Nanobody designs against a Pseudomonas helix-turn-helix transcriptional regulator

The target is a helix-turn-helix transcriptional regulator from Pseudomonas: MPAPHACRAPPPLGRGPVARVQALLADRLQDAPDLEEMAALVGVSRFHLLRAFQKETGLSPRQWAMQLRTCRARGLLRAGVPATDVAHALGFADQSHLNRHFRAAYGITPR

The starting nanobody, numbered sequentially rather than by an antibody scheme: QVQLVESGGGLVQPGGSLRLSCAASGFTLGEYLTYWVRQAPGKGPEWLSHMSARRNRTKYTDSVKGRFTISRDNAKNTLYLQMNSLKPDDTAVYYCVAFDYETYQKGYWGQGTQVTVSS

The two are predicted to dock like this:
Amino acid sequence: MPAPHACRAPPPLGRGPVARVQALLADRLQDAPDLEEMAALVGVSRFHLLRAFQKETGLSPRQWAMQLRTCRARGLLRAGVPATDVAHALGFADQSHLNRHFRAAYGITPR
Amino acid sequence: QVQLVESGGGLVQPGGSLRLSCAASGFTLGEYLTYWVRQAPGKGPEWLSHMSARRNRTKYTDSVKGRFTISRDNAKNTLYLQMNSLKPDDTAVYYCVAFDYETYQKGYWGQGTQVTVSS
Repeated sequence: MPAPHACRAPPPLGRGPVARVQALLADRLQDAPDLEEMAALVGVSRFHLLRAFQKETGLSPRQWAMQLRTCRARGLLRAGVPATDVAHALGFADQSHLNRHFRAAYGITPR
Repeated sequence: QVQLVESGGGLVQPGGSLRLSCAASGFTLGEYLTYWVRQAPGKGPEWLSHMSARRNRTKYTDSVKGRFTISRDNAKNTLYLQMNSLKPDDTAVYYCVAFDYETYQKGYWGQGTQVTVSS
């Protein structure tokens, strides 16, 4: 089953800490902040952020960001961007890392 | 209306330099994943270099690494490709491409600018 809704950032400003972290992650997928930085930026503890994020999304911030990367990867691959470049542009470690997550999300490899 | 316009192409001798420009209108270029792509006669497109949205991370294909530099001027809403040490194999039409920051599902292409490297 594809994850098409993971391609979008939530609406900005005026939202709780989970929505603000989602917007932050979507903005910084290539160089995602770690948990301590995210928690500091939205003004809560690491523990509070993890708990709230899991409760609202069913995922850790890291897992959620990976789903977003994978969804965006599909669009770039369909446009003809080479898979190695897609991996770099979206913050995968390499093409193999992209392939693993893409296959987990969509049941096929991008190539 | 969204538009990308490339310029700066022309005829240059081997070893020479050119700077290509890609001026964007109708959207903020720095919020998009942007690429330089070239197409030489009889070949498929070659994706040369990109600059990531907002964070300005860059990548280059091996054939141009060390010779070409991608950059962006946010005040002019313009993407650049500085091309040094040009070779005849660099002869191609050069395009800039911008992908929607939110979804990466839609690419906007310019019309291209011709670069010819010849003795």

All structures and outcomes here are computed, not measured, with each design judged at its predicted interface.

Round 1 puts arginine in place of the binder's Phe99, in CDR3, and is predicted to impair binding. Phenylalanine rests against target Leu76, Ala79 and Val81, whereas the arginine variant cannot be placed reliably. That nonpolar patch probably offers a charged group little in return for the water it must shed.

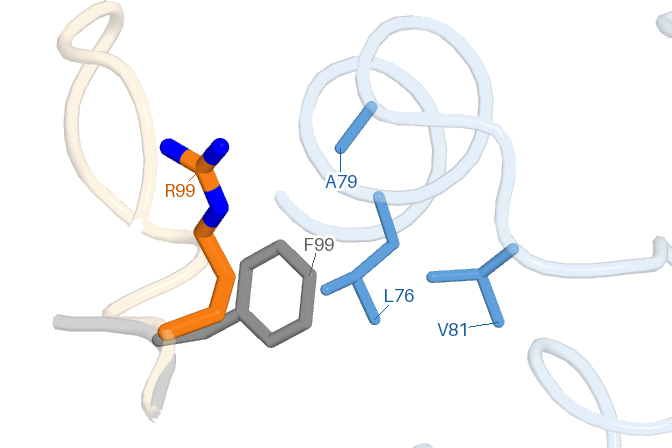
Arginine (orange) in place of Phe99 (gray), overlaid on the earlier pose, with target Leu76, Ala79 and Val81 in blue. In every panel, a dashed line is a polar contact in that particular model; the description keeps to bonds found in a majority of the models.

Round 2 tries tyrosine in place of Leu33, in CDR1, and underperforms the starting design in silico. Leucine sits against target Leu76 and Ala89, and with tyrosine the docking becomes uncertain. A rigid ring with a polar tip may be too bulky for this spot.

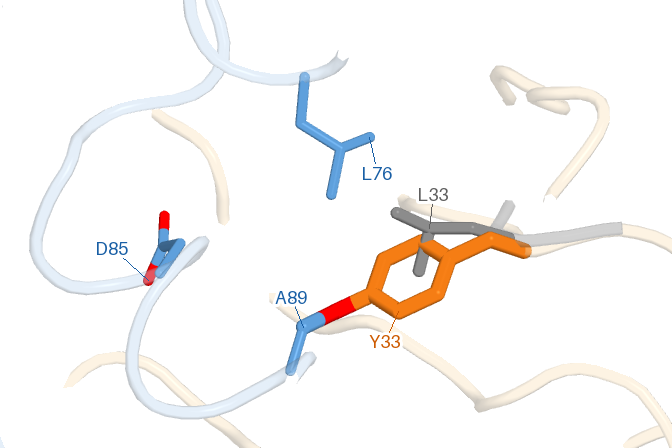
Tyrosine in place of Leu33, with target Leu76, Asp85 and Ala89.

Round 3 combines methionine in place of Leu33, glutamine in place of Arg54 in CDR2, and serine in place of Tyr101 in CDR3. Predicted binding is about unchanged, so the starting design remains the baseline. Methionine keeps target Leu76 but loses Ala89, and glutamine only grazes target Asp27, where arginine forms a salt bridge. Serine replaces a glancing contact with a backbone hydrogen bond to target Arg72, and binder Thr103 meets target Cys71. Gains and losses may cancel.

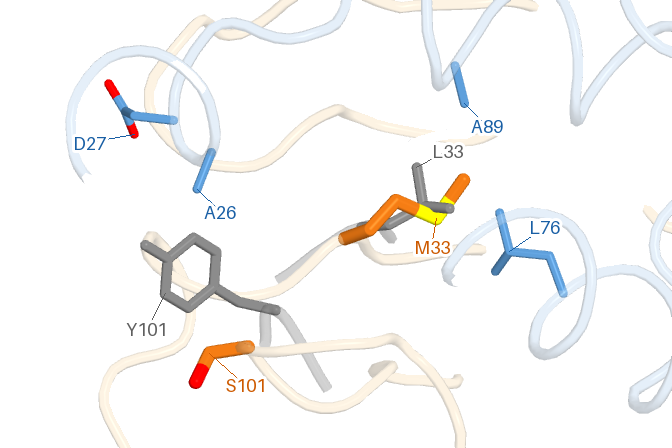
Serine in place of Tyr101 and methionine in place of Leu33, with target Ala26, Asp27, Leu76 and Ala89.

In round 4, arginine in place of Tyr35, in CDR1, is computed to be unfavorable. Tyrosine lies against target Val81 and Asp85 and hydrogen-bonds to the latter. Arginine could in principle pair with that aspartate, yet no dependable complex emerges, suggesting that the ring's fit matters more than an opposite charge.

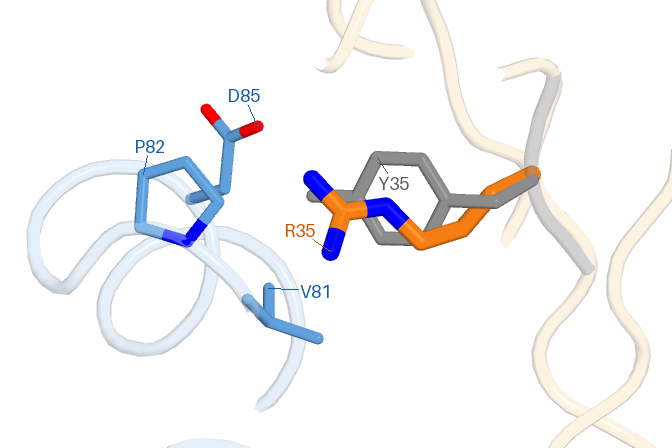
Arginine in place of Tyr35, overlaid on the earlier pose, with target Val81, Pro82 and Asp85.

Round 5 puts leucine in place of Tyr101 and is predicted to improve binding. Tyrosine only brushes target Arg72, while leucine makes a backbone hydrogen bond to it and nestles among target Arg72, Leu76 and Leu90. A branched aliphatic side chain seems to fit this largely nonpolar surface better than a ring. This design becomes the baseline.

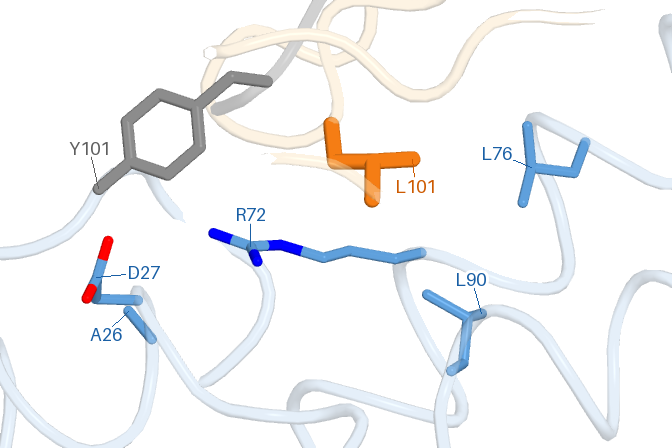
Leucine in place of Tyr101, with target Arg72, Leu76 and Leu90.

Round 6 tests arginine in place of Tyr35 on the new baseline, and the variant is expected to be a far weaker binder. Again, tyrosine's contacts with target Val81 and Asp85 give way to an uncertain placement. The added packing in CDR3 apparently does not make this tyrosine dispensable.

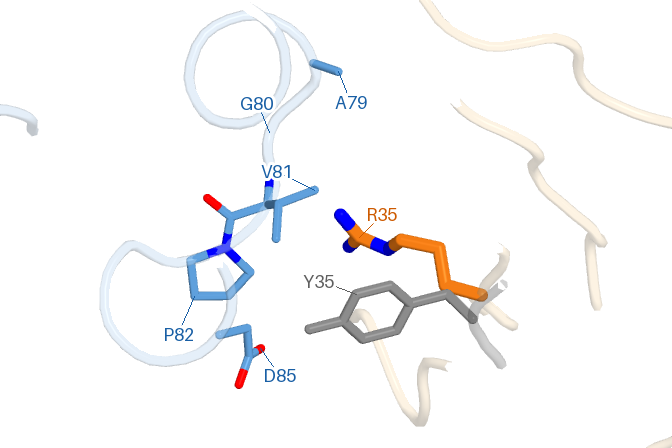
Arginine in place of Tyr35, with target Gly80, Val81, Pro82 and Asp85.

Round 7 pairs valine in place of Leu33 with aspartate in place of Tyr104, in CDR3, and is computed to be strongly unfavorable. In the baseline, Leu33 touches target Leu76 and Ala89, and Tyr104 touches target Cys7 and Cys71. The variant has no trustworthy binding geometry. Valine may be too short, or aspartate costly to bury, but the two effects cannot be separated.

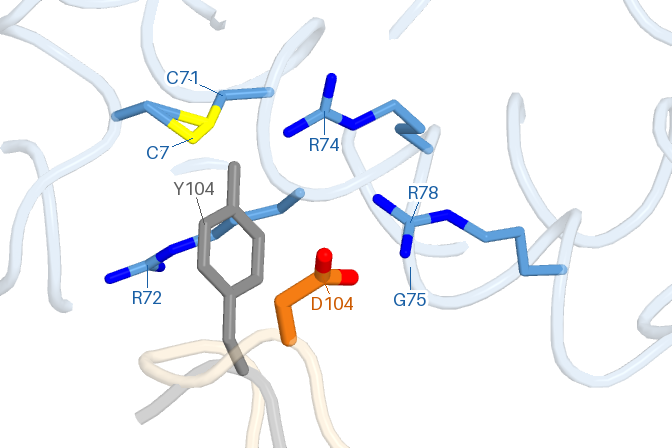
Aspartate in place of Tyr104, overlaid on the earlier pose, with target Cys7, Cys71 and Arg72.

With isoleucine in place of Phe99, round 8 underperforms in silico by a wide margin. The ring's contacts with target Leu76, Ala79 and Val81 are replaced by no clear arrangement. Since isoleucine is also nonpolar, the patch probably needs phenylalanine's reach or flat shape as well as its hydrophobicity.

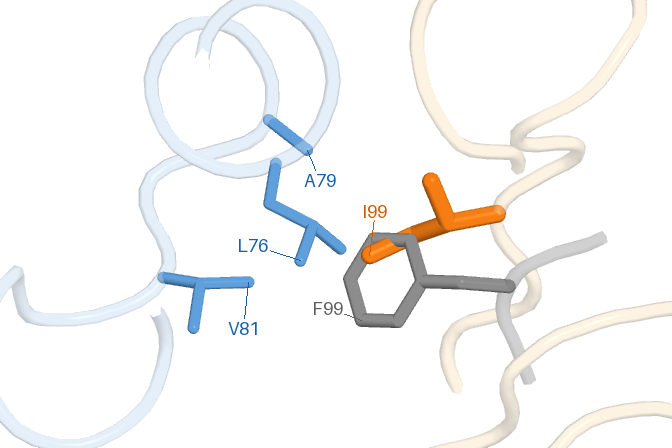
Isoleucine in place of Phe99, with target Leu76, Ala79 and Val81.

Round 9 puts isoleucine in place of Arg54 and is predicted to impair binding severely. Arginine forms a salt bridge with target Asp27, and the isoleucine variant cannot be docked with confidence. Lost charge is unlikely to be the whole explanation, since round 3 tolerates glutamine here. A branched, wholly nonpolar side chain may sit poorly beside the aspartate.

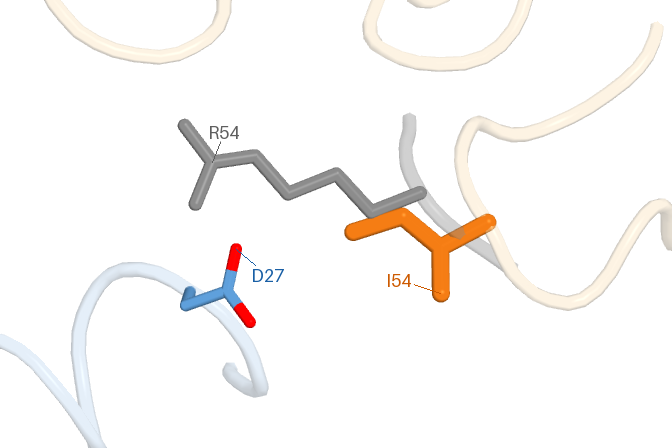
Isoleucine in place of Arg54, with target Asp27.

In round 10, phenylalanine in place of Leu101 is computed to be roughly neutral. The ring gives up leucine's packing and backbone hydrogen bond and only skims target Arg72. Its neighbors may compensate: binder Glu102 makes a backbone hydrogen bond to target Arg72, binder Tyr104 reaches target Leu90, and binder Gln105 hydrogen-bonds to the backbone of target Cys71. Leucine stays.

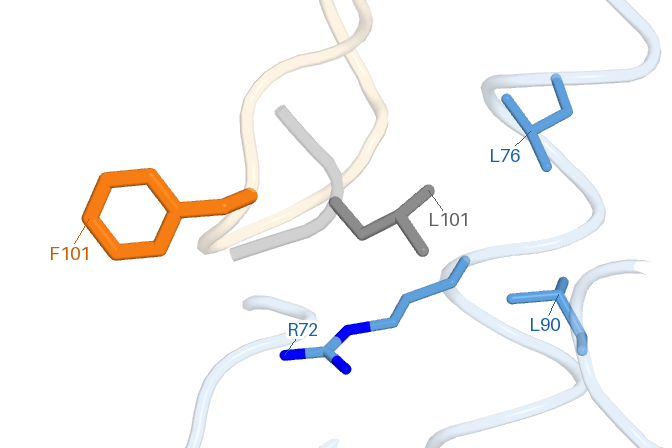
Phenylalanine in place of Leu101, with target Arg72, Leu76 and Leu90.

Round 11, with glycine in place of Tyr104, performs about level with the baseline in silico and is not carried forward. The contacts with target Cys7 and Cys71 disappear, and glycine makes no lasting ones of its own. This suggests that the ring contributes little, and that its loss alone does not explain round 7.

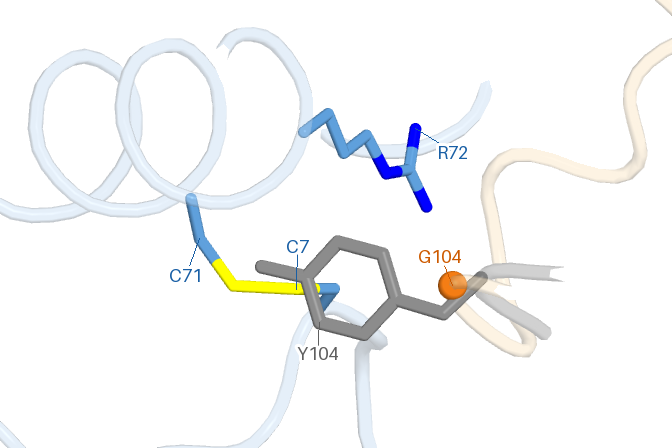
Glycine in place of Tyr104, with target Cys7, Cys71 and Arg72.

Round 12 makes two CDR2 swaps, threonine in place of Ser52 and tyrosine in place of Arg54, and the result is expected to be a stronger binder. Serine scarcely reaches target Gln30, whereas threonine, with its extra methyl group, settles against target Ala89. Tyrosine stays against target Asp27 without the salt bridge, and binder Arg57 gains a hydrogen bond to target His88. Neither swap can be credited alone, and both enter the baseline.

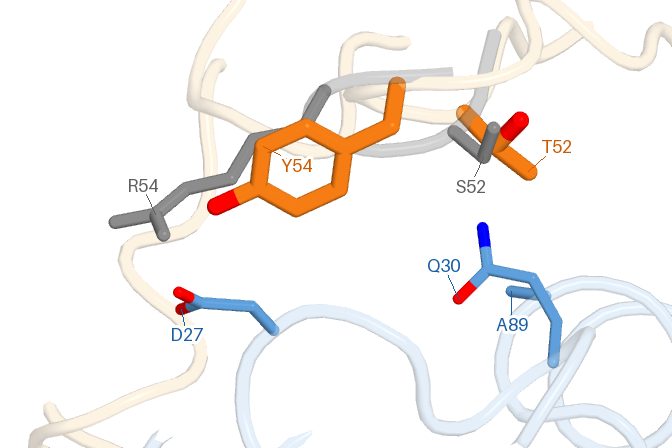
Threonine in place of Ser52 and tyrosine in place of Arg54, with target Asp27, Gln30 and Ala89.

Serine in place of His50, in CDR2, is the swap in round 13, and it is computed to be highly unfavorable. Histidine fits against target Asp85 and His88, hydrogen-bonding to the latter, while the serine variant finds no convincing position. Serine is probably too short to fill the space or reach the same partner.

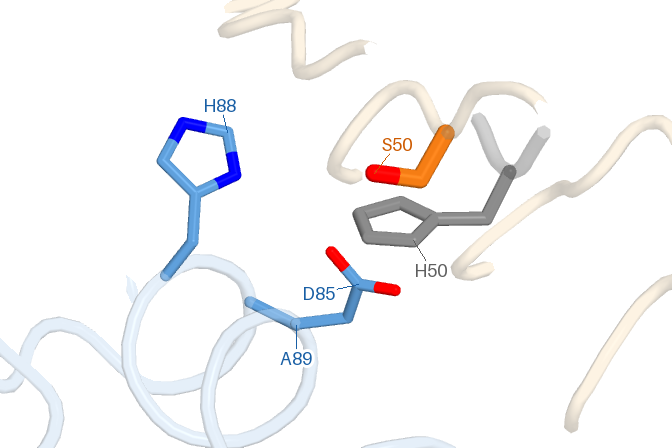
Serine in place of His50, with target Asp85, His88 and Ala89.

Round 14 puts tyrosine in place of Arg57, in CDR2, and outperforms the baseline in silico. Arginine hydrogen-bonds to target His88, whereas tyrosine lies along target Gln30 and Asp31 and hydrogen-bonds to the aspartate. Binder Tyr54 moves from target Asp27 to Arg28 and Asp31, and binder Arg55 is no longer close to the like charge of target Arg28. Both the ring's fit and reduced repulsion may help. The swap is kept.

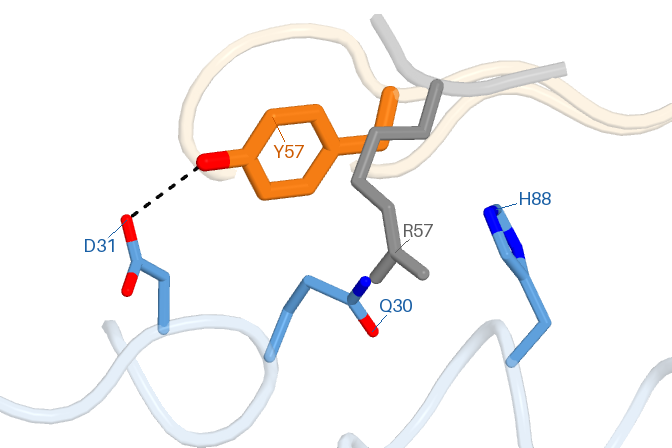
Tyrosine in place of Arg57, with target Gln30, Asp31 and His88.

In round 15, valine in place of Gln105, in CDR3, leaves predicted binding about the same. Glutamine has no consistent partner, while valine touches target Arg72, Gly75 and Leu76. The contacts do not explain why this extra packing brings no gain, and the baseline stands.

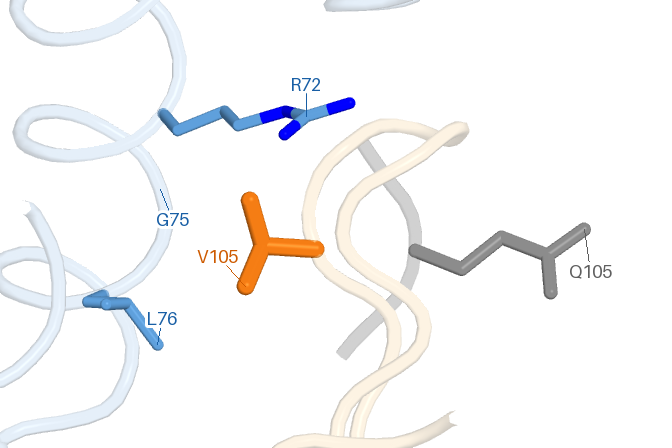
Valine in place of Gln105, with the old binder overlaid on the new pose, beside target Arg72, Gly75 and Leu76.

Round 16 brings proline in place of Ala53 and arginine in place of Tyr54, both in CDR2, with alanine in place of Gly107 in CDR3. Together they are predicted to impair binding greatly. Arginine trades tyrosine's contacts with target Arg28 and Asp31 for a salt bridge to Asp27. From positions previously out of steady contact, proline grazes target Asp27 and alanine meets target Val81. The whole nanobody docks differently, and no single swap can be blamed.

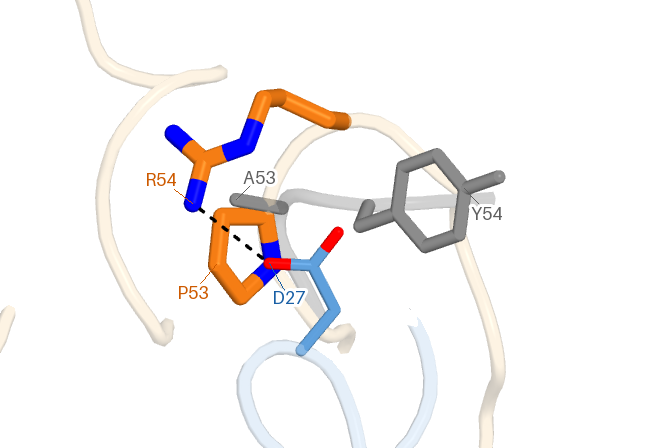
Arginine in place of Tyr54 and proline in place of Ala53, with the old binder overlaid on the new pose, beside target Asp27.

Round 17 combines histidine in place of Tyr35, lysine in place of Arg55 in CDR2, and tyrosine in place of Glu102 in CDR3. This variant is expected to be a much weaker binder. Histidine loses the hydrogen bond to target Asp85 and hardly reaches Val81. Lysine preserves the salt bridge to target Asp31, position 102 moves from target Arg8 to Ala26, and the nanobody shifts. Losing Tyr35 is a plausible cause given rounds 4 and 6, but it is not isolated here.

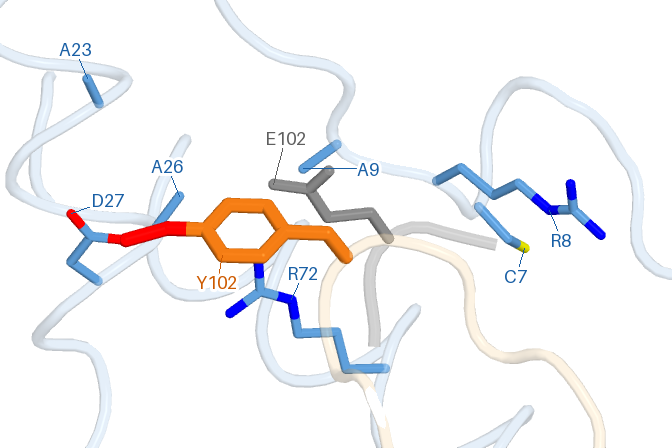
Tyrosine in place of Glu102, with target Arg8, Ala26 and Arg72.

Round 18 tries aspartate in place of Glu102 and is computed to make little difference. The shorter acid exchanges a contact with target Arg8 for a salt bridge to target Arg72. Trading one arginine for another may be an even exchange, and the baseline keeps glutamate.

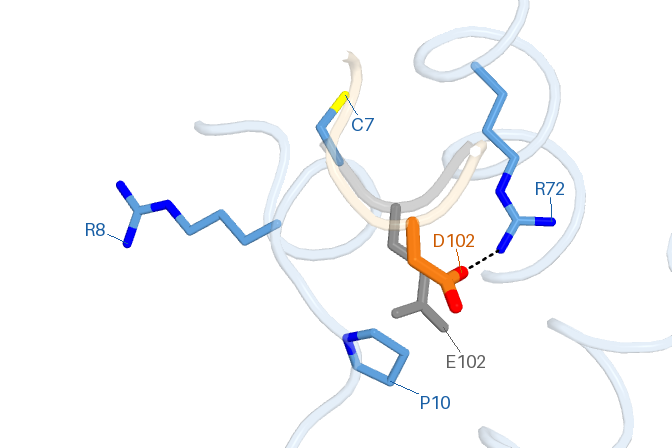
Aspartate in place of Glu102, with target Arg8 and Arg72.

Round 19 joins aspartate in place of Glu102, glycine in place of Tyr104 and valine in place of Gln105, and the set is computed to be favorable. Aspartate leaves target Arg8 to pair with Arg72, glycine gives up target Cys7 and Cys71, and valine gains target Arg72, Gly75 and Leu76. In CDR2, Thr52 regains target Ala89, Tyr54 returns from target Arg28 and Asp31 to Asp27, and Arg55 again nears target Arg28. Each swap is about neutral alone, so the benefit appears to require a combination, perhaps because glycine lets the loop seat its neighbors more easily. All three are kept.

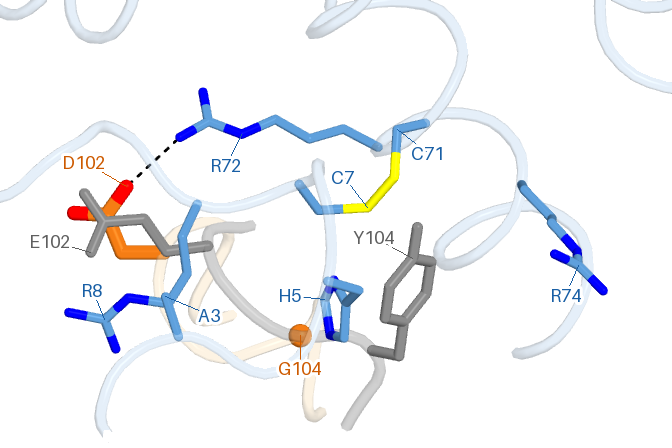
Aspartate in place of Glu102 and glycine in place of Tyr104, with target Cys7, Arg8, Cys71 and Arg72.

The round 19 design is the best overall, carrying Thr52, Tyr54, Tyr57, Leu101, Asp102, Gly104 and Val105. Its interface is modelled with confidence, and it far outperforms the starting nanobody in silico.

Its sequence is: QVQLVESGGGLVQPGGSLRLSCAASGFTLGEYLTYWVRQAPGKGPEWLSHMTAYRNYTKYTDSVKGRFTISRDNAKNTLYLQMNSLKPDDTAVYYCVAFDLDTGVKGYWGQGTQVTVSS

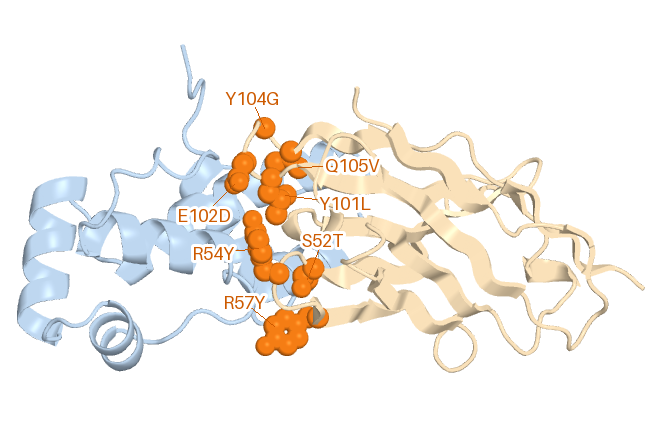
The whole final complex, with the target pale blue, the binder pale orange and side chains that differ from the start as orange spheres.

The predictions favor a binder that covers the nonpolar surface around target Leu76 with well-fitted side chains: phenylalanine at binder position 99, leucine at 33 and leucine at 101, where phenylalanine is also tolerated. Beside these, they favor aspartate at 102 facing target Arg72, taken together with glycine at 104 and valine at 105. Around target Asp85 and His88, they favor keeping binder Tyr35 and His50, rings that both pack and hydrogen-bond. Binder Trp47, against target Gly80 to Pro82, and binder Lys59, paired with target Asp85, also belong to the interface but are never varied.

Toward target Asp27 to Asp31, the predictions favor binder tyrosines at 57 and, in company with threonine at 52, at 54, while binder Arg55 retains a salt bridge to target Asp31. The binder swaps they argue against are arginine at 35 or 99, isoleucine at 54 or 99, tyrosine at 33 and serine at 50.